How does a binder hold a surface made of small, mostly polar side chains and exposed backbone? Such a site offers little to bury, and each hydrogen bond to it must compete with water. Here the target is a DUF5666 domain-containing protein from an unclassified Hyphomicrobium, and the binder is a nanobody. All structures and binding effects below are model predictions, not experimental findings.

Target: MRQLLQRSARLAILIAGNATASTAHHTYVKKYDSAKKLTLSGTVENVRFSNPHIFFTLETAKGSWTIETESIAVAKAKGLTTTHLKSGAKATVTGWPARGGGAELGLATISFPGGPSVSMRGTAR

Starting nanobody: DVQLQASGGGSVQAGGSLRLSCVASQNIDSLENMGWYRQVPGSQRERVALIPDGDLNYAGSVEGRFTISRDNAKNSIYLQMNNLKPEDSAVYYCRAYKEGVYWGQGTQVTVSS

Folding the sequences together gives this model.
């Protein structure tokens, strides 16, 4: 239901035809693999708390991951603020990896030990 | 506290080879992870190769051309880079992880066509 209601942003996206060549209607869906969901733990670094999307690096035992979240307004409405999202903070994230094996993750949830848990997206769509 | 010293960068023609070395200040068996990242100006550092082996131990763009290895007696890891391409030009950084991340200084690799 929700995916169908994203029509204005997905109108260039929702020409859902297996034969439509090279459409980029679903930039997020095209970038992140909804069939896979990962959990990563590590240290927050390089926070870019800015529009159009907030980004940060999570330094993990399995490498450096670039985490894409949402706009400042969306993130704050869901409880993600600079009080907790700051360099040196420990965090556990879940999300969807970028297609093609680059260490990028589209954020689903983030939790801080002894702090809040924030749900950013319920699906990769 | 882990200190890392990377070396072996230089200039080479496309198709050539280079070998990078990274020496750690402590026994690398005590480190959870080591590896190589690279960065061109204006871009984020990107993974090249990690050790120990895992599902994502090589970037797809270097698989089959680059080989990471370790020598515990010398507290070192190496990156053998074969069939180099101009797009491999970058500053290469050694990385280690032990309860946090540690970075070495970069070593420049320049591949001319």

Numbering runs sequentially along each chain, without an antibody scheme. The nanobody starts out against target residues E59 to T66, two strand segments joined by a loop. Its framework residues Y37 and Q44 hydrogen-bond to the target's S64 backbone and T66, respectively. Every trial edits the baseline, the best design so far, and edited positions always belong to the binder.

Trial 1 changes Y to P at position 97, in CDR3, where the tyrosine rests against target T60 and A61. The variant's predicted grip loosens sharply, and no reliable pose emerges. Proline probably both removes a useful flat surface and constrains the backbone.

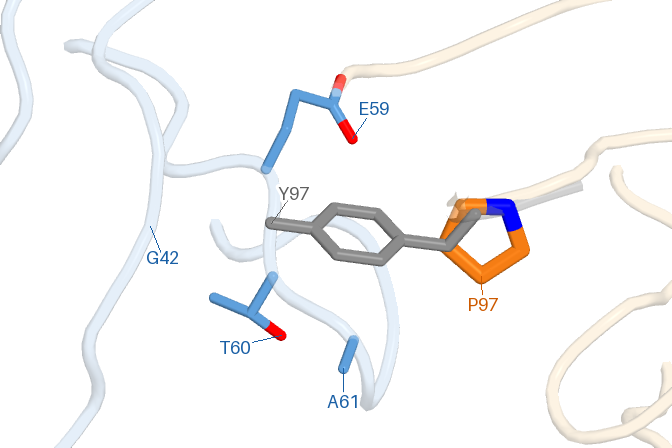
Y to P at position 97, overlaid on the baseline pose near target E59, T60 and A61, with the old side chain gray, the new one orange and target residues blue. In every panel, a dashed line is a polar contact in that particular model; a bond that most other predictions lack is treated as absent in the text.

Trial 2 changes E to I at position 32 in CDR1, Y to H at 97 and E to I at 99 in CDR3. The glutamates only graze target A61 and K90, respectively. Computed affinity appears far lower than the baseline's, with no dependable placement. Histidine may be too polar a substitute for tyrosine, though the isoleucines could also be responsible.

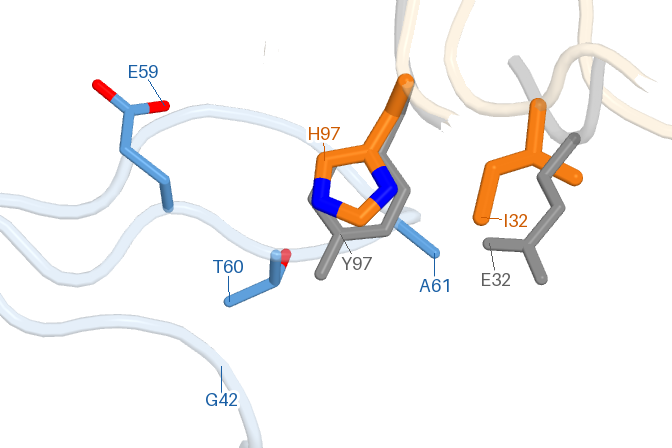
Y to H at position 97 and E to I at 32, overlaid on the baseline pose near target E59, T60 and A61.

Trial 3 changes L to Q at position 56, R to Q at 95 and Y to S at 97. L56, in CDR2, leans on target W65. R95, in CDR3, forms a salt bridge with target E59 and hydrogen-bonds to the backbone of T60 and G63. The variant is predicted to rank far below the baseline, and its position is unresolved. Losing a charge and two packing surfaces together plausibly explains this.

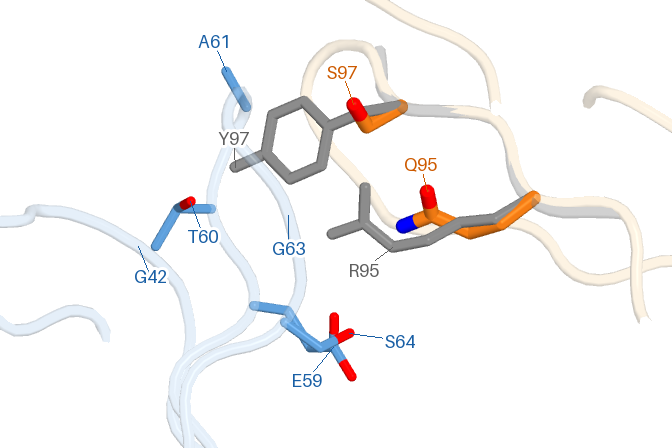
R to Q at position 95 and Y to S at 97, overlaid on the baseline pose near target E59 to A61, G63 and S64.

Trial 4 changes N to W at position 33, R to A at 95 and Y to R at 97. N33, in CDR1, touches target A61 and hydrogen-bonds to its backbone. The modelled hold weakens greatly, leaving no credible pose. An arginine two positions along apparently cannot rescue this combination.

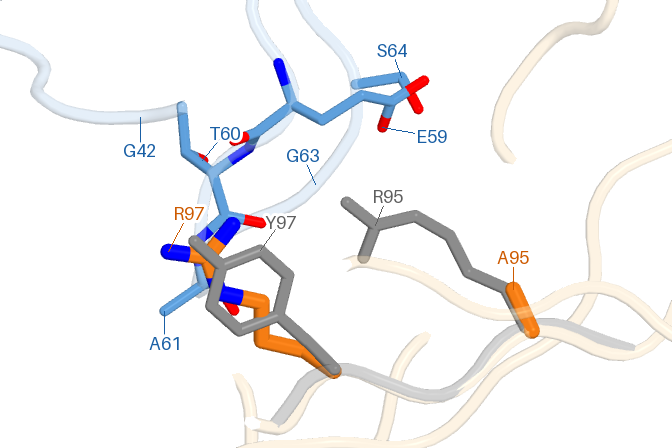
Y to R at position 97 and R to A at 95, overlaid on the baseline pose near target E59 to A61, G63 and S64.

Trial 5 changes G to R at position 100, a CDR3 residue without steady target contact. Predicted affinity seems about the same, so the baseline stays. The arginine finds no lasting partner either.

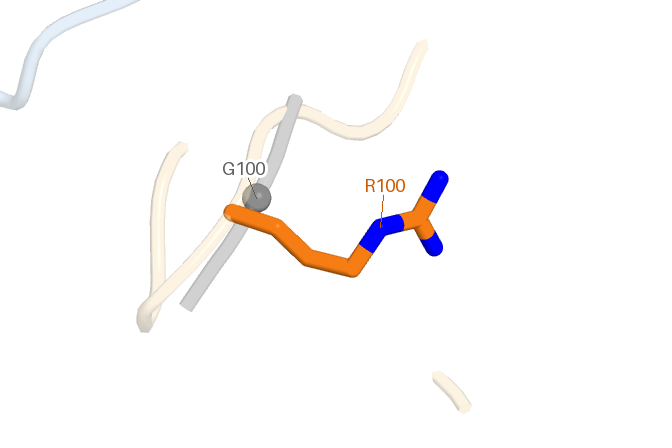
G to R at position 100, with no target residue close enough to draw.

Trial 6 changes N to S at position 33, Y to F at 97 and E to G at 99, residues that meet target A61, T60 and, faintly, K90. The variant is expected to rank above the baseline, and all three edits carry forward. S33 keeps the bond to the A61 backbone, F97 extends its packing to E59, and the backbone of G99 hydrogen-bonds to K90. Smaller side chains may let the loops sit closer, but no edit can be credited alone.

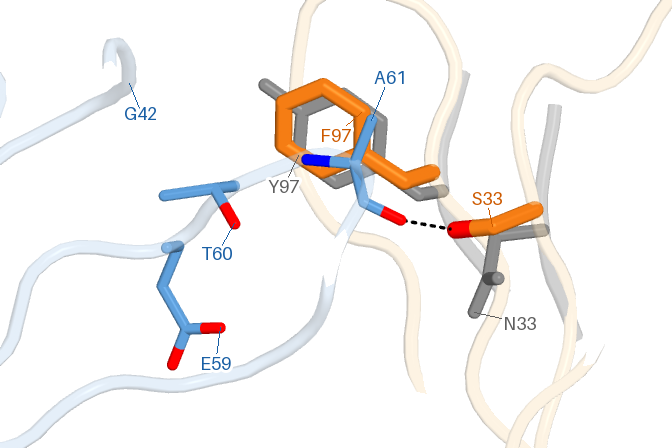
Y to F at position 97 and N to S at 33, near target E59, T60 and A61.

Trial 7 changes E to F at position 32, R to H at 95 and F to N at 97. E32 brushes target A61, F97 covers E59 to A61, and R95 now also bonds to S64. The predicted grip slackens drastically, and the pose is uncertain. Histidine is short and mostly uncharged, so it probably cannot replace arginine, while asparagine lacks a ring.

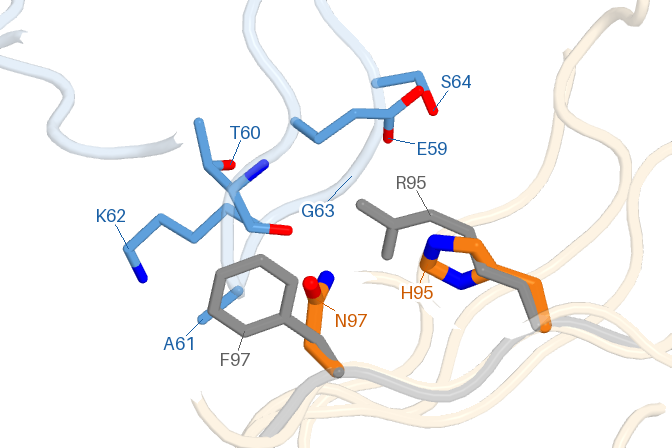
F to N at position 97 and R to H at 95, overlaid on the baseline pose near target E59 to S64.

Trial 8 changes D to F at position 29 in CDR1, D to E at 55 in CDR2 and V to A at 101 in CDR3. Only the valine has a steady contact, against target E59. Modelled affinity appears lower. The nanobody adopts a different pose, with E55 bonding to target T82 and A101 just skimming E59 and S64. The new bond seemingly fails to pay for the move.

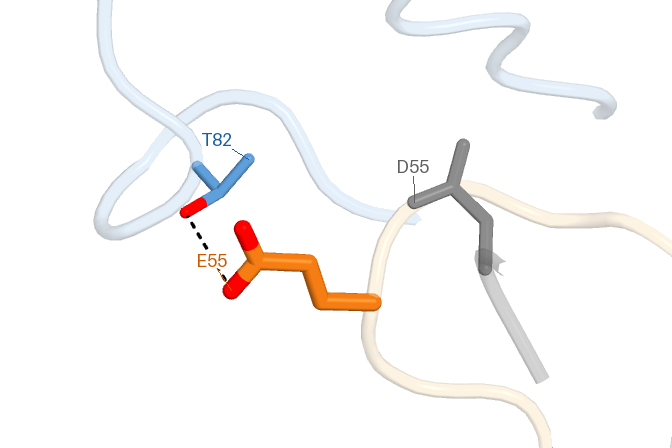
D to E at position 55 near target T82, with the earlier binder overlaid on the new pose.

Trial 9 changes D to E at position 55, G to R at 100 and V to A at 101, again with only the valine against target E59. This variant is predicted to outrank the baseline and replaces it. A101 still packs against E59, and the G99 backbone gains a bond to target T43, while E55 and R100 have no steady partners. CDR3 may be settling better. Two of these edits also appear in trial 8, so their effect seems to depend on context.

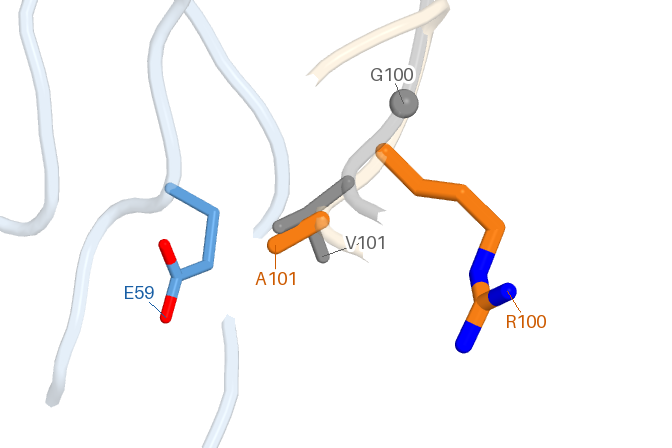
V to A at position 101 and G to R at 100, near target E59.

Trial 10 changes R to N at position 95, F to T at 97 and A to R at 101, all of which contact target E59. The computed hold becomes much weaker, with no trustworthy pose. Offering E59 an arginine from elsewhere does not appear to compensate for the losses.

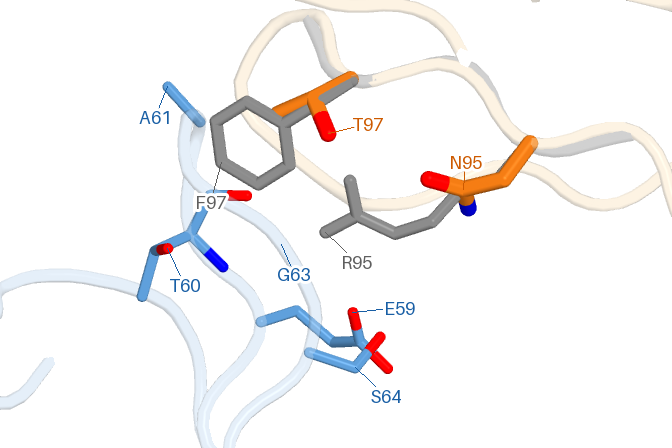
R to N at position 95 and F to T at 97, overlaid on the baseline pose near target E59 to A61, G63 and S64.

Trial 11 changes S to I at position 33, G to D at 99 and A to H at 101. The old residues engage target A61, T43 with K90, and E59, respectively. Predicted affinity looks far lower, and no placement is convincing. All three side chains grow, so crowding is a possible cause.

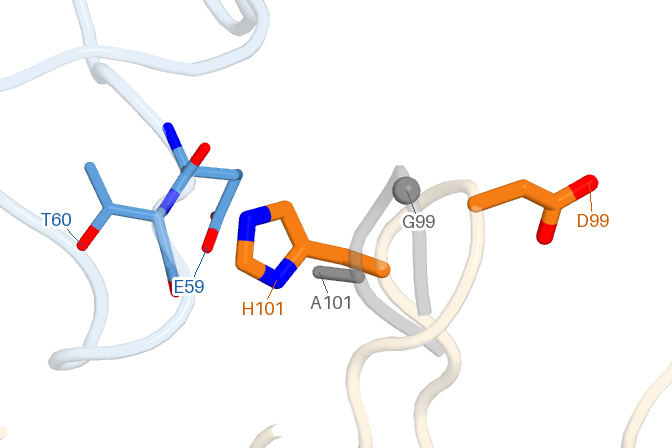
A to H at position 101 and G to D at 99, overlaid on the baseline pose near target E59 and T60.

Trial 12 changes S to A at position 33, R to K at 95 and A to S at 101, residues touching target A61, E59 and their neighbours. The variant is expected to fall far below the baseline, and it has no well-defined pose. Lysine keeps the charge but lacks arginine's fan of hydrogen-bond donors, although either other edit could matter too.

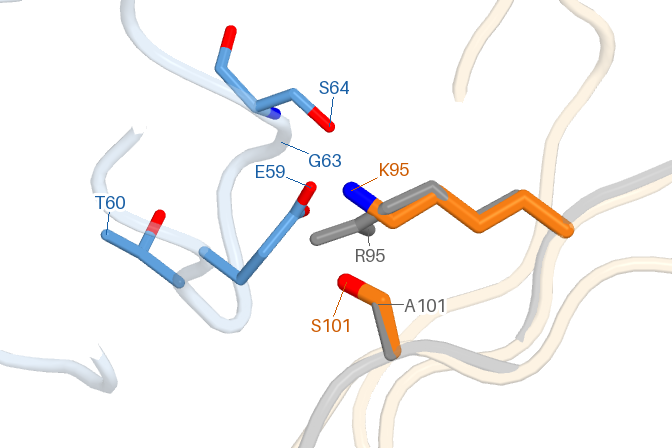
R to K at position 95 and A to S at 101, overlaid on the baseline pose near target E59, T60, G63 and S64.

Trial 13 changes P to V at position 52, a CDR2 residue with no steady contact. The predicted grip tightens, making this the new baseline. V52 packs against target K62, probably using the hydrocarbon stem of the lysine as a nonpolar surface.

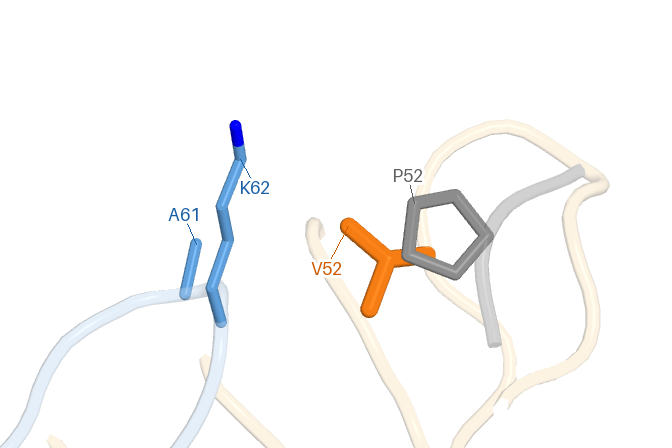
P to V at position 52, near target A61 and K62.

Trial 14 changes R to W at position 95, where arginine pairs with target E59, bonds to the T60 backbone and lies against G63. Computed affinity seems far lower. W95 hydrogen-bonds to E59 and packs against G63 and S64, and the binder's W103 joins in. However, the salt bridge is gone, as are G99's bonds to T43 and K90 and a contact R100 has by now made with T43. The bulky neutral ring probably displaces CDR3.

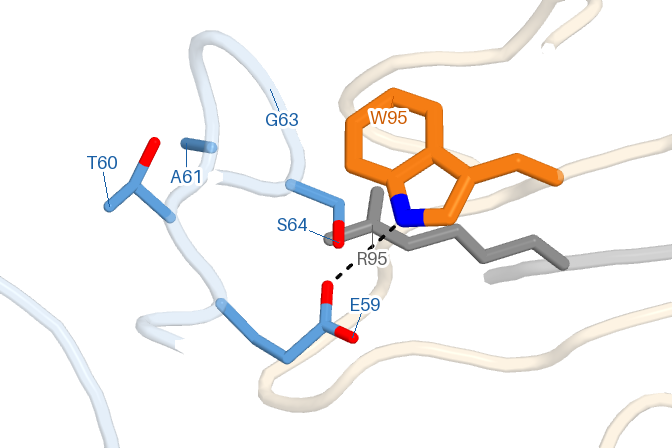
R to W at position 95, near target E59 to A61, G63 and S64.

Trial 15 changes A to S at position 101, where alanine touches target E59. The variant is predicted to rank far beneath the baseline. Serine keeps that contact and adds a hydrogen bond to E59, so the contacts do not explain the drop. The cost of stripping water from a hydroxyl is one possibility.

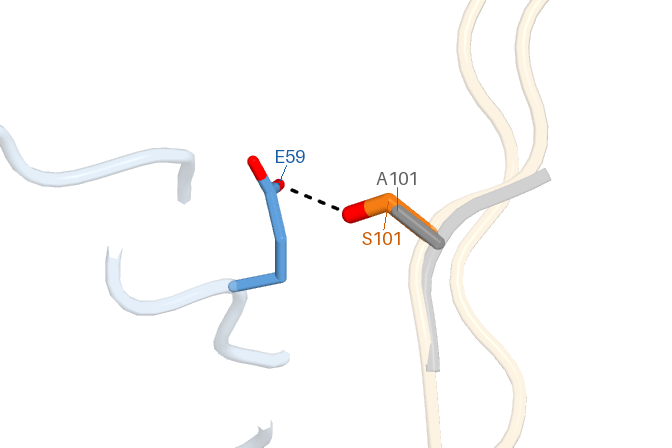
A to S at position 101, near target E59.

Trial 16 changes S to R at position 33, R to T at 95 and A to V at 101, where the old residues hold target A61, E59, T60 and G63. The modelled grip loosens severely, and the pose cannot be established. Valine is the starting residue, so suspicion falls mainly on the other two edits.

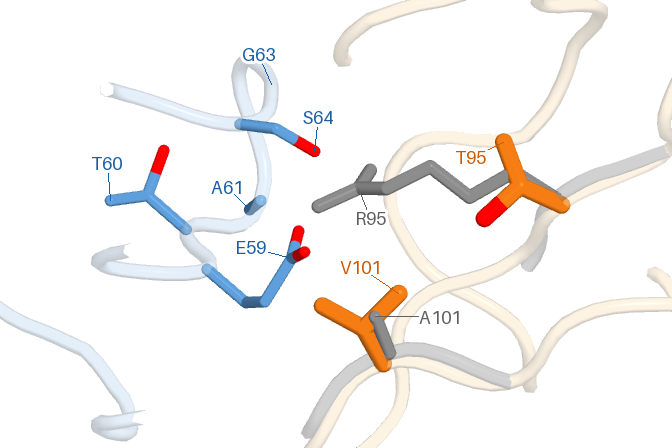
R to T at position 95 and A to V at 101, overlaid on the baseline pose near target E59 to A61, G63 and S64.

Trial 17 changes M to V at position 34, L to I at 56 and R to T at 100. In this baseline, M34 and L56 have no steady target contact, while R100 lies against target T43 and forms a salt bridge with E45. Predicted affinity appears roughly unchanged, and the edits are not kept. T100 retains the T43 contact, and S33 gains packing against A61. The salt bridge may be dispensable, unless the other edits mask its loss.

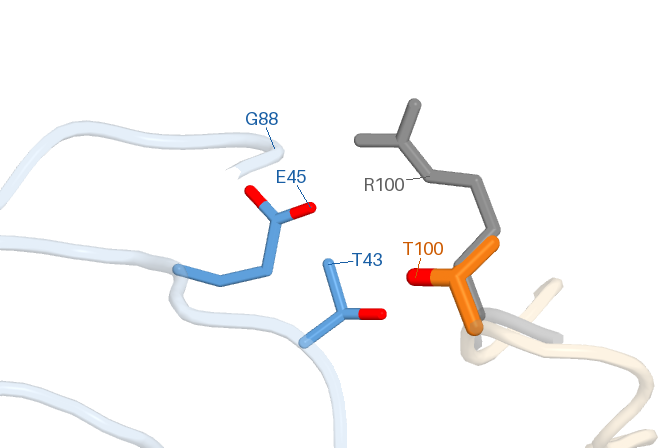
R to T at position 100, near target T43, E45 and G88.

Trial 18 changes R to G at position 100, the residue meeting target T43 and E45. The variant is expected to rank below the baseline. Glycine loses the salt bridge and scarcely reaches T43. Given threonine's showing, packing may matter more than charge. Trial 5 finds arginine and glycine equivalent, but in an earlier design where neither steadily touches the target.

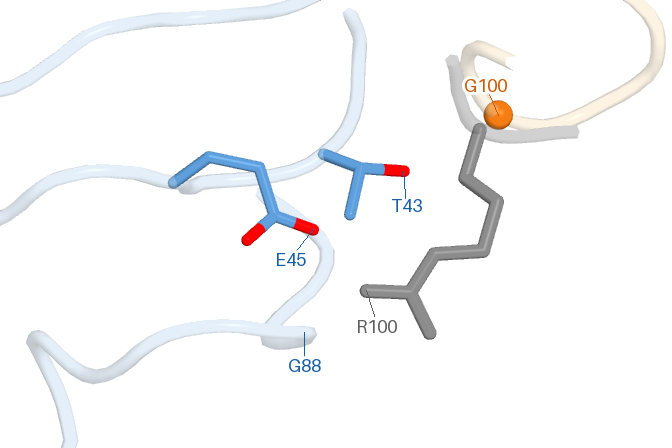
R to G at position 100, near target T43, E45 and G88.

The best design comes from trial 13 and carries S33, V52, E55, F97, G99, R100 and A101. It is predicted to bind far better than the starting nanobody, with moderate confidence in the modelled interface.

Final nanobody: DVQLQASGGGSVQAGGSLRLSCVASQNIDSLESMGWYRQVPGSQRERVALIVDGELNYAGSVEGRFTISRDNAKNSIYLQMNNLKPEDSAVYYCRAFKGRAYWGQGTQVTVSS

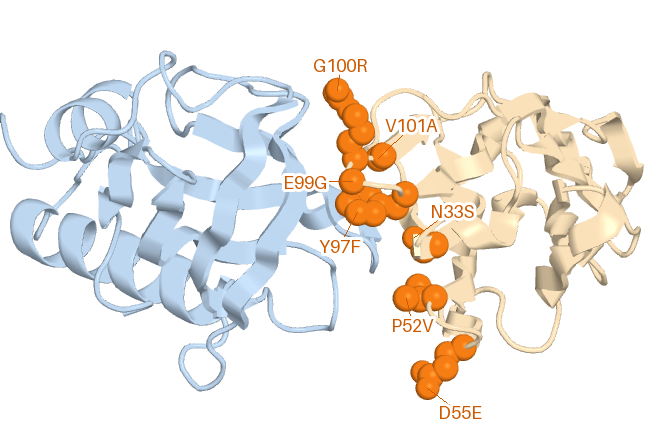
The final complex, with the target pale blue, the binder pale orange and side chains that differ from the start as orange spheres.

The predictions favor a binder with arginine at 95, pairing with target E59 and bonding to the T60 backbone, and phenylalanine at 97, covering E59 to A61. Around this core, they favor small residues: serine at 33 for the A61 backbone, glycine at 99 with its backbone bonding to T43 and K90, and alanine at 101 against E59. Valine at 52 suits K62, and position 100 benefits from a side chain that reaches T43. Framework Y37 and Q44 keep their bonds to S64 and T66, though neither is tested.

The predictions argue against replacing R95, or putting proline at 97, glycine at 100 or serine at 101. Polar residues at 97 and bulky ones at 33 also fare badly, though only in combined edits. On this surface, an extra hydrogen bond is no guarantee of better predicted binding.